# Shaping a minibinder against a DUF1572 family protein

The starting design is a 76-residue minibinder that lays two helices and their connecting loop against a mostly helical site on a DUF1572 family protein from Bacteroidota.

Target sequence: MNSDFTTILGNGINSIITELQQYENETDIWNIEGEIKNSAGNLAFHLTGSINYFIGAVMANNGYVRNRDAEFSDKNISREKMISELNTTKTMMEEFISKQDADFYNAIFPLQTFGENRSNHYALMIIAVHLNYHLGQINYHRRLIGK

Starting binder: HELEFSEEDEEELDQAEQAMMAAMAQFAKDIGFDEDDDDDKKEASEESEKAFEAAMKRYFRIRRRALRRAKKKASQ

Predicted structure:
């Protein structure tokens, strides 16, 4: 089960990095056009914040302090810095999950963000779904805006 | 180190991955990730939760089998 989650989450993070690298003009990562509400840059930052908070701070107790408002309000963070943060997030996730046993997956996730009395297994499923949902939004942003 | 999968295993993996991605998309829709504000606490249907869990288990079962076959072939 550890390798299942490190694979699905790691591939998702790698796909975000690949999407960010395909923008011809780096500033387009932060553009907002039409009816969309969030740039790919803000969505990528949001995903690093979400994974570091729920896996890092909550599950691993690693001391990560999340600023969710900054995830959606900060702009023009360099592509290199965003990719560095994504890789750091991936390494943290892989190192934590690879050490877990069945008791971890059966234990109750400490927050009620995902519902009452939900397991860490369920929380990881939500985190994977959330990552892939926003990856889809980033992909379309790149195709339409990041030409 | 990438191992080489057979064409039959690659096709089976691709179909299982597509099924898992479809189940994930339905689960995301039930939670309400389609909304602009995805911080709101939302509950997926039990049906979509179980469908995603089953598709994920199936995908990784197939993947583990494909890896075993590829490793056996590489050692021969």
């Amino acid at each position: 089960m550890n390798s299942d989650f490190t694979t699905i989450l790691g591939n998702g993070i790698n796909s975000i990095i690949t999407e960010l690298q395909q923008y011809e003009n780096e500033t387009d990562i932060w553009n907002i056009e039409g009816e969309i509400k969030n740039s790919a840059g803000n969505l990528a930052f949001h995903l690093t914040g979400s994974i570091n908070y729920f896996i890092g701070a909550v599950m691993a107790n690693n001391g990560y302090v999340r600023n969710r408002d900054a995830e959606f309000s900060d702009k023009n963070i360099s592509r290199e810095k965003m990719i560095s943060e994504l890789n750091t997030t991936k390494t943290m996730m892989e190192e934590f999950i690879s050490k877990q046993d069945a008791d971890f997956y059966n234990a109750i996730f400490p927050l009620q963000t995902f519902g009452e009395n939900r397991s860490n297994h369920y929380a990881l499923m939500i985190i994977a779904v959330h990552l892939n949902y926003h990856l889809g939004q980033i992909n379309y942003h790149r195709r339409l805006i990041g030409k | 180190h990438e191992l080489e999968f057979s064409e039959e295993d690659e096709e089976e993996l691709d179909q299982a991955e597509q099924a898992m991605m479809a189940a994930m998309a339905q689960f995301a829709k039930d939670i309400g990730f389609d909304e602009d504000d995805d911080d709101d606490k939302k509950e997926a249907s039990e049906e979509s939760e179980k469908a995603f869990e089953a598709a994920m288990k199936r995908y990784f079962r197939i993947r583990r089998r494909a890896l075993r076959r590829a490793k056996k072939k590489a050692s021969q």

Every structure and effect described here comes from computational prediction, not measurement.

On the binder's first helix, Met20, Met24, Phe27 and Ile31 cover a patch that includes the target's Ile8, Ile126 and Val129, while Phe33 in the loop rests against target Tyr133. The second helix runs from target Arg118 past Met125 to Asp4, with a salt bridge at each end. Each variant is compared with the reference, the best design so far. Mutations always refer to the binder.

## Variant 1

M24L replaces a methionine packed against target Ile8, Val129 and Asn132, and D38T an aspartate that grazes target Arg68. With both present, the binder's predicted hold loosens sharply.

No reliable pose emerges. Branched leucine may fit less well than flexible methionine, though the two mutations cannot be separated.

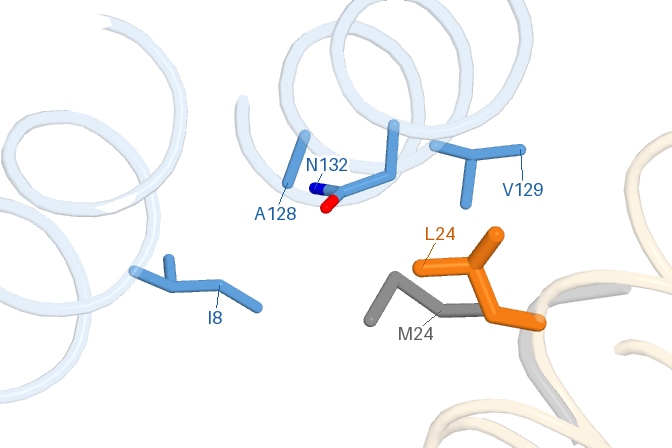
M24L near target Ile8, Val129 and Asn132, with the old side chain gray, the new one orange and target residues blue. These views use one predicted model apiece and draw its polar contacts as dashes; the text follows the consensus of the predictions, so the two can differ.

## Variant 2

A28L enlarges an alanine just reaching target Val129 and Tyr133, while D37S changes an aspartate at the fringe of target Arg68. If these are introduced, the computed verdict is a large impairment.

The model cannot place the binder with confidence. Leucine might crowd a tight space, but the original contacts explain little.

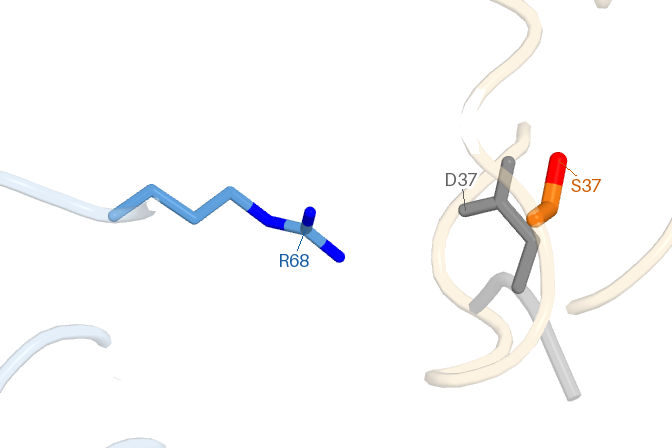
D37S beside target Arg68.

## Variant 3

M56S and F60S replace residues that together cover target Asp4, Phe5, Thr7 and Ile8. D34L alters a marginal contact with target Tyr133. Prediction places this variant far below the reference.

Its pose is uncertain. Two small, polar serines probably leave much of the nonpolar patch uncovered.

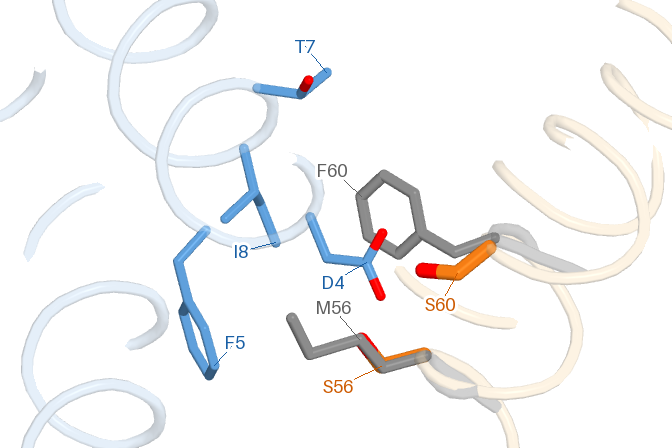
M56S and F60S near target Asp4, Phe5, Thr7 and Ile8, with the variant laid onto the earlier design's pose.

## Variant 4

E49D shortens the glutamate that pairs with target Arg118 and lies against Tyr122. M56Q replaces the methionine over target Asp4, Phe5 and Ile8. With these introduced, predicted affinity falls steeply.

Again there is no dependable pose. Glutamine is about as long as methionine, so its polarity may be the difficulty, although Asp49 could also contribute.

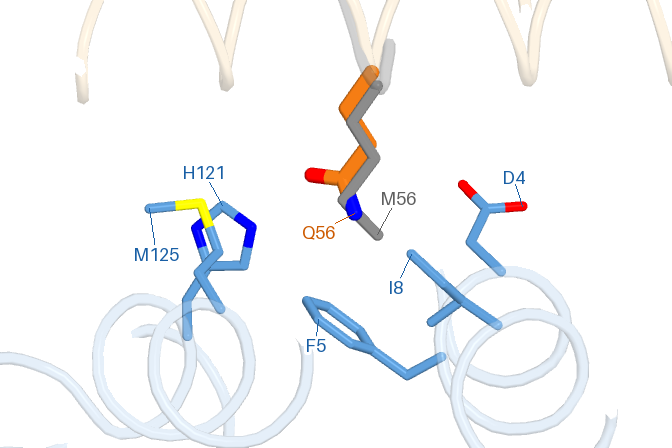
M56Q near target Asp4, Phe5 and Ile8, with the variant laid onto the earlier design's pose.

## Variant 5

M24S shrinks the methionine on target Ile8, Val129 and Asn132, F52W enlarges the phenylalanine on target Met125 and Val129, and D34V changes a residue skimming target Tyr133. Carrying all three, the binder is expected to bind far worse.

No convincing complex forms in the model. Serine could leave a cavity, and tryptophan could overfill its space.

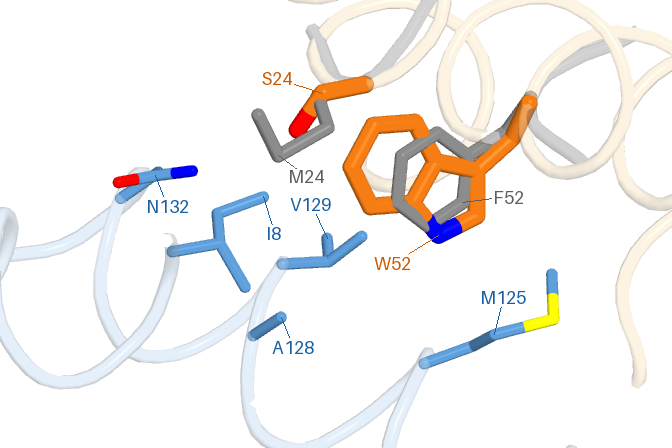
F52W and M24S around target Ile8, Met125, Val129 and Asn132.

## Variant 6

E49A removes the glutamate touching target Arg118 and Tyr122, and E53I replaces the one lying against target His121 and Met125. This binder greatly underperforms the reference in predicted binding.

Its placement is unresolved. Alanine plausibly offers Tyr122 too little surface, and isoleucine offers the histidine no polar partner.

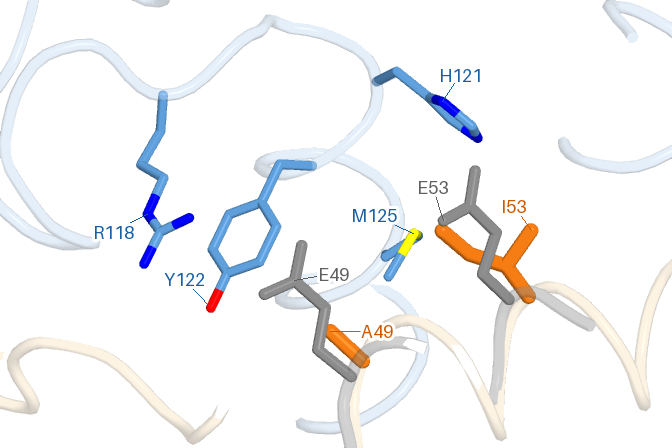
E49A and E53I facing target Arg118, His121, Tyr122 and Met125.

## Variant 7

E49V and E53D change the same glutamates, the first on target Arg118 and Tyr122, the second on target His121 and Met125. With this pair, the modelled hold tightens, and both mutations enter the reference.

Val49 gives up the salt bridge but still packs against Tyr122. Asp53 keeps the Met125 contact and gains a hydrogen bond to His121. Binder Glu43 now pairs with Arg118, Phe60 reaches target Ile8, and Lys41 leaves target Gly115. The likely benefit is a nonpolar group against the tyrosine combined with a short hydrogen-bond acceptor at the histidine.

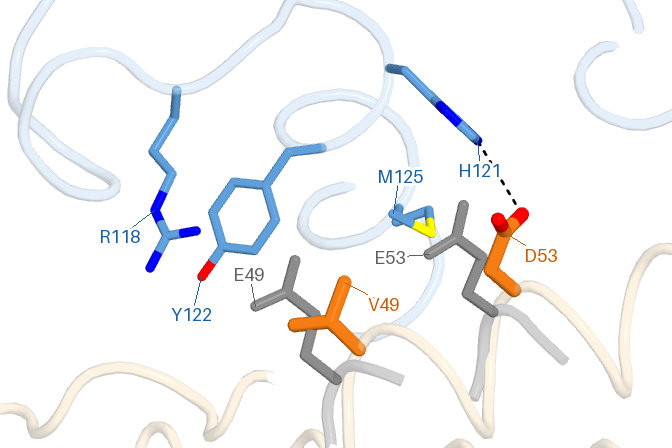
E49V and E53D with target Arg118, His121, Tyr122 and Met125.

## Variant 8

M24Q makes the residue on target Ile8, Val129 and Asn132 polar, and E43Q neutralizes the partner of target Arg118. The predicted result is an impairment.

Gln24 hydrogen-bonds to Asn132 and retains Val129 but loses Ile8, while Gln43 only brushes target Tyr122. The new hydrogen bond apparently does not repay the lost packing and salt bridge.

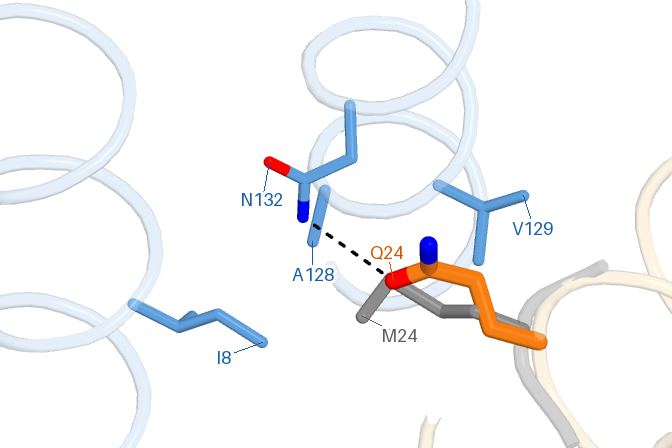
M24Q among target Ile8, Ala128, Val129 and Asn132.

## Variant 9

D37I replaces an aspartate that, in the current reference, hydrogen-bonds to target His46 and His130. M21L changes a residue grazing target Asn132, and E46I one with no lasting target contact. The calculation puts this variant far below the reference.

None of the new side chains engages the target steadily. Losing the histidine hydrogen bonds is the most visible candidate cause.

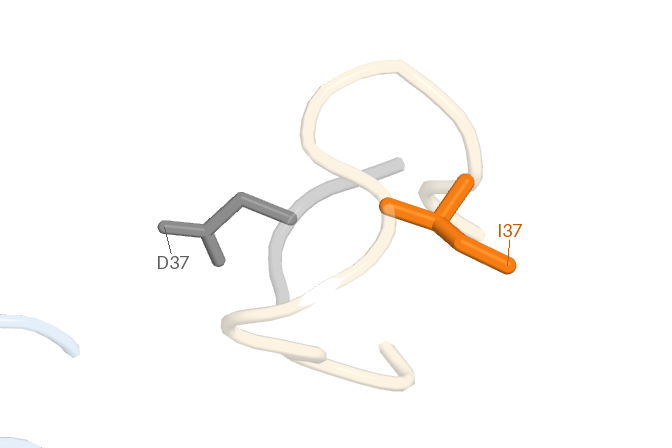
D37I, with the old binder laid onto the new pose and no target residue close enough to draw.

## Variant 10

F52L trims the side chain on target Met125 and Val129, R64Y replaces the arginine paired with target Asp4, and A44V alters a faint contact with target Arg118 and Tyr122. Computed affinity falls.

Leu52 reaches only Met125, Tyr64 loses its hold on the target, and Val44 remains peripheral. Binder Asp53 also loses its hydrogen bond. These losses seem to outweigh new loop contacts with target Lys37 and Arg68.

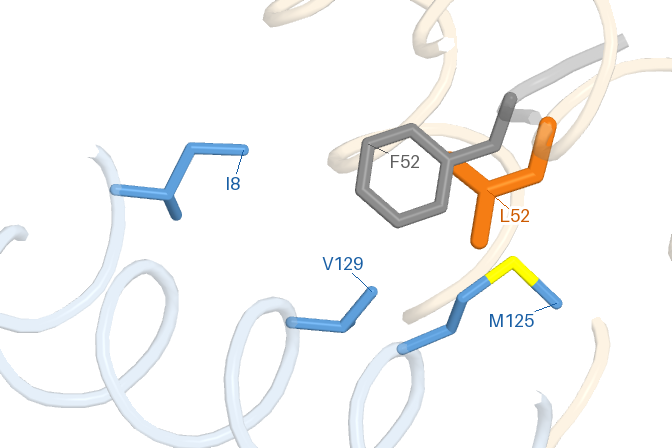
F52L near target Ile8, Met125 and Val129.

## Variant 11

F27W enlarges the ring on target Tyr122, Ile126 and Val129. I31L reshapes a contact with target Ile126, and R63M replaces an arginine just touching target Thr7. The binder is predicted to bind much worse.

Yet Trp27 keeps its neighbours and adds target Met125, Leu31 still meets Ile126, and only the faint Thr7 contact disappears. The contacts do not explain so large a drop.

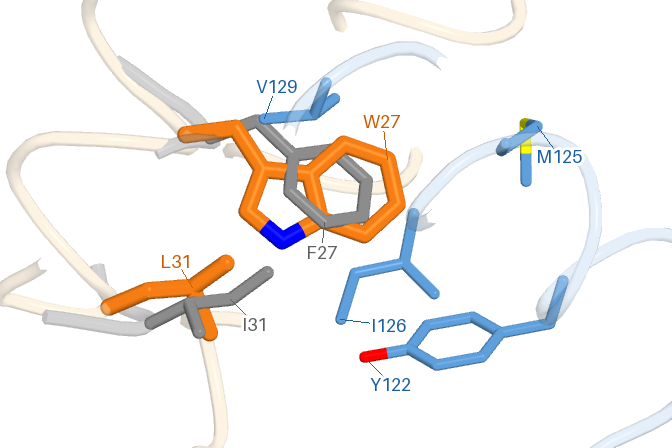
F27W and I31L against target Tyr122, Met125, Ile126 and Val129.

## Variant 12

F27L changes the same ring on target Tyr122, Ile126 and Val129, while R63P replaces the arginine near target Thr7. This variant falls far short of the reference in predicted binding.

No trustworthy pose results. Proline probably disrupts the second helix, so little can be concluded about leucine at 27.

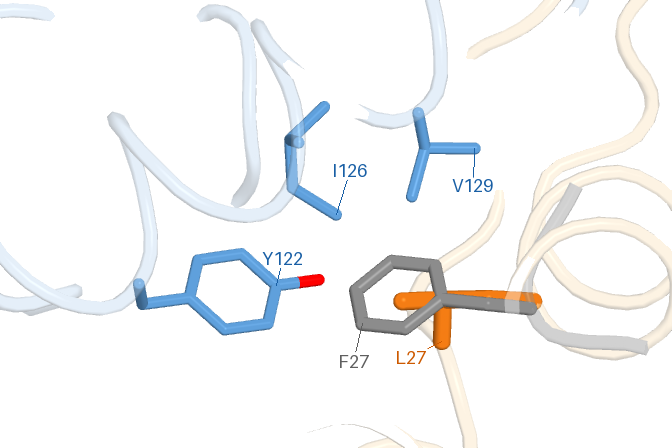
F27L near target Tyr122, Ile126 and Val129.

## Variant 13

F27A removes the ring from target Tyr122, Ile126 and Val129. M56F replaces the methionine now on target Phe5 and Ile8, and S45G changes a loop residue without steady target contact. The predicted hold tightens, and all three are carried forward.

Phe56 spans target Asp4, Phe5, Ile8 and Met125, Ala27 keeps only Val129, and Gly45 stays clear. Binder Ala28, Glu46 and Val49 gain packing on target Tyr133, Arg118 and Met125, respectively, although Phe60 leaves Ile8. Less bulk at 27 and more at 56 may let the helices settle better, but no mutation can be credited alone.

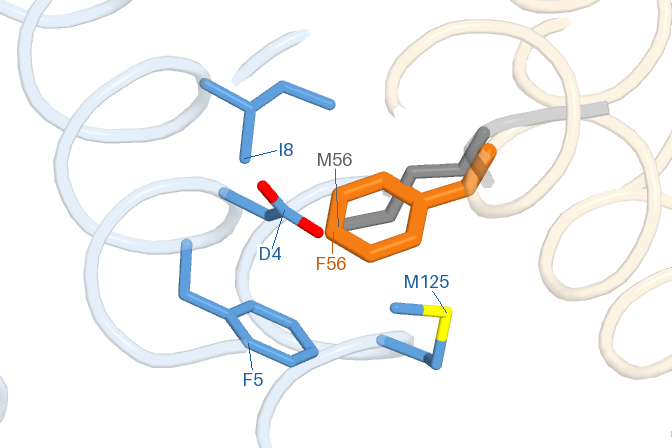
M56F against target Asp4, Phe5, Ile8 and Met125.

## Variant 14

E46D shortens a glutamate now paired with target Arg118. F60G strips the ring from target Asp4 and Thr7, and R64Q removes the charge facing Asp4. The computed verdict is a severe impairment.

Asp46 keeps the salt bridge and hydrogen-bonds to target Tyr122, but Gly60 hardly reaches Asp4 and Gln64 disengages. Binder Val49 also loses target Met125 and Ile126. Although binder Arg63 takes over the Asp4 pairing, it probably cannot offset lost packing and a helix-weakening glycine.

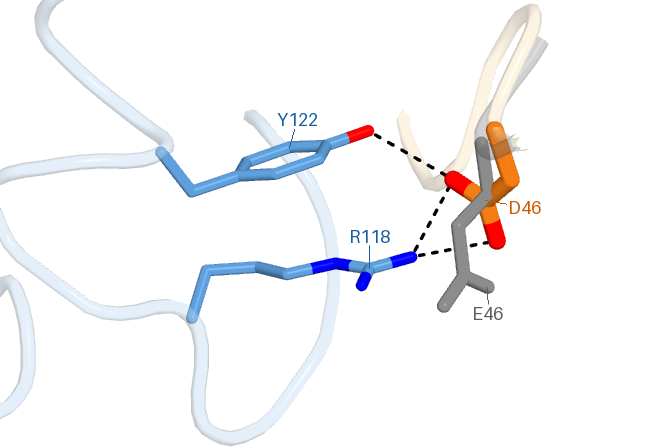
E46D beside target Arg118 and Tyr122.

## Variant 15

D39N neutralizes the partner of target Arg66 and Arg68. E43W replaces a glutamate now only skirting target Gly115 and Arg118, and V49N the valine on target Tyr122, Met125 and Ile126. Prediction places the variant below the reference.

Trp43 finds a broad surface on target Phe54, Thr113, Phe114, Ile126 and His130. However, Asn39 loses both salt bridges and Asn49 loses Met125, which may mask any benefit from the tryptophan.

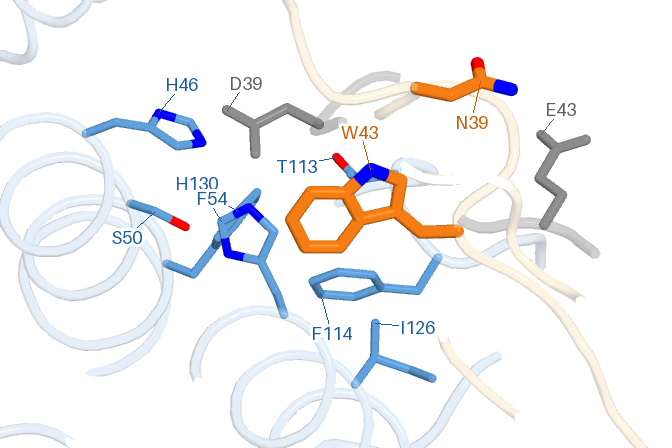
E43W and D39N, with target residues including Phe54, Thr113, Phe114, Ile126 and His130.

## Variant 16

E2P and K41T change residues with no persistent target contact, and D34A one at the edge of target Tyr133 and His134. Predicted affinity holds about steady, and the reference is retained.

Pro2 and Ala34 stay off the target, while binder Thr41 and Lys42 form backbone hydrogen bonds with target Thr113. These peripheral positions appear tolerant, and the added bonds bring no evident net gain.

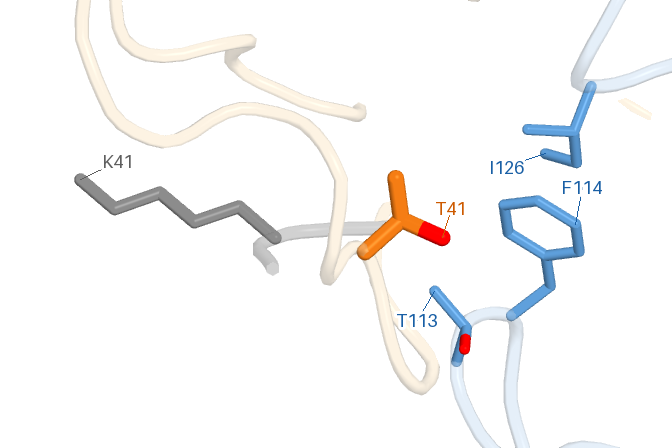
K41T near target Thr113, Phe114 and Ile126.

## Variant 17

D38H changes an aspartate grazing target Arg68, and F60K replaces the ring on target Asp4 and Thr7. Carrying both, the binder is expected to bind far worse.

His38 remains marginal. Lys60 touches Asp4 without forming a salt bridge and loses Thr7, while binder Val49 slips off target Met125. As in the serine and glycine variants, loss of the ring is a plausible cause.

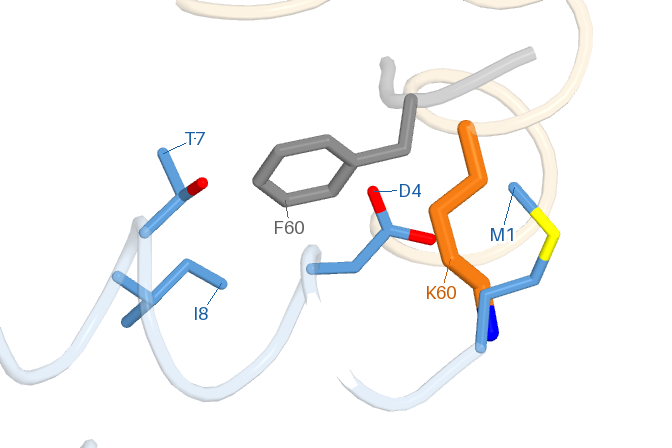
F60K near target Met1, Asp4, Thr7 and Ile8.

## The resulting design

The best design is variant 13, which carries F27A, S45G, E49V, E53D and M56F. Its modelled interface is confident, and its predicted binding is far better than that of the starting design.

Final binder: HELEFSEEDEEELDQAEQAMMAAMAQAAKDIGFDEDDDDDKKEAGEESVKAFDAAFKRYFRIRRRALRRAKKKASQ

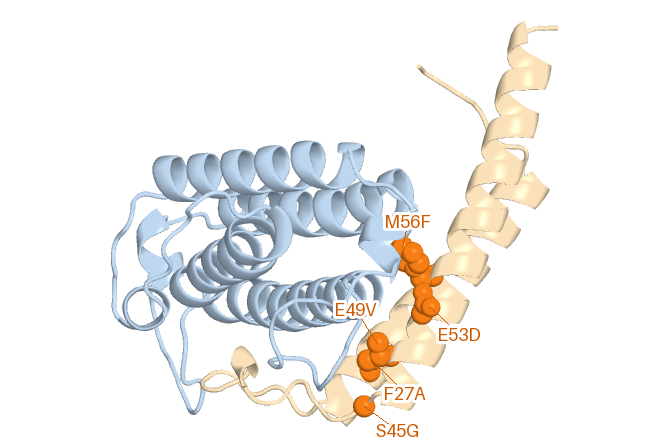
The final complex, with the target pale blue, the binder pale orange and side chains that differ from the start as orange spheres.

## What this target wants

The predictions favor nonpolar cover from target Phe5 and Ile8 across Met125 and Val129 to Tyr133. The binder supplies it with methionines at 20 and 24, phenylalanines at 33, 52, 56 and 60, and valine at 49. Small alanines at 27 and 28 appear to suit the close approach to Val129 and Tyr133.

Around this core, the favored design pairs binder Asp53 with target His121, Glu46 with Arg118, Asp39 with Arg66 and Arg68, and Arg64 with Asp4.

The predictions discourage polar replacements at 24, 49, 56 and 60, resizing Phe52, removing the charges at 39 and 64, and placing proline or glycine within the second helix. Extra contacts alone do not ensure better predicted binding. Because every variant combines mutations, these preferences remain inferences about individual positions.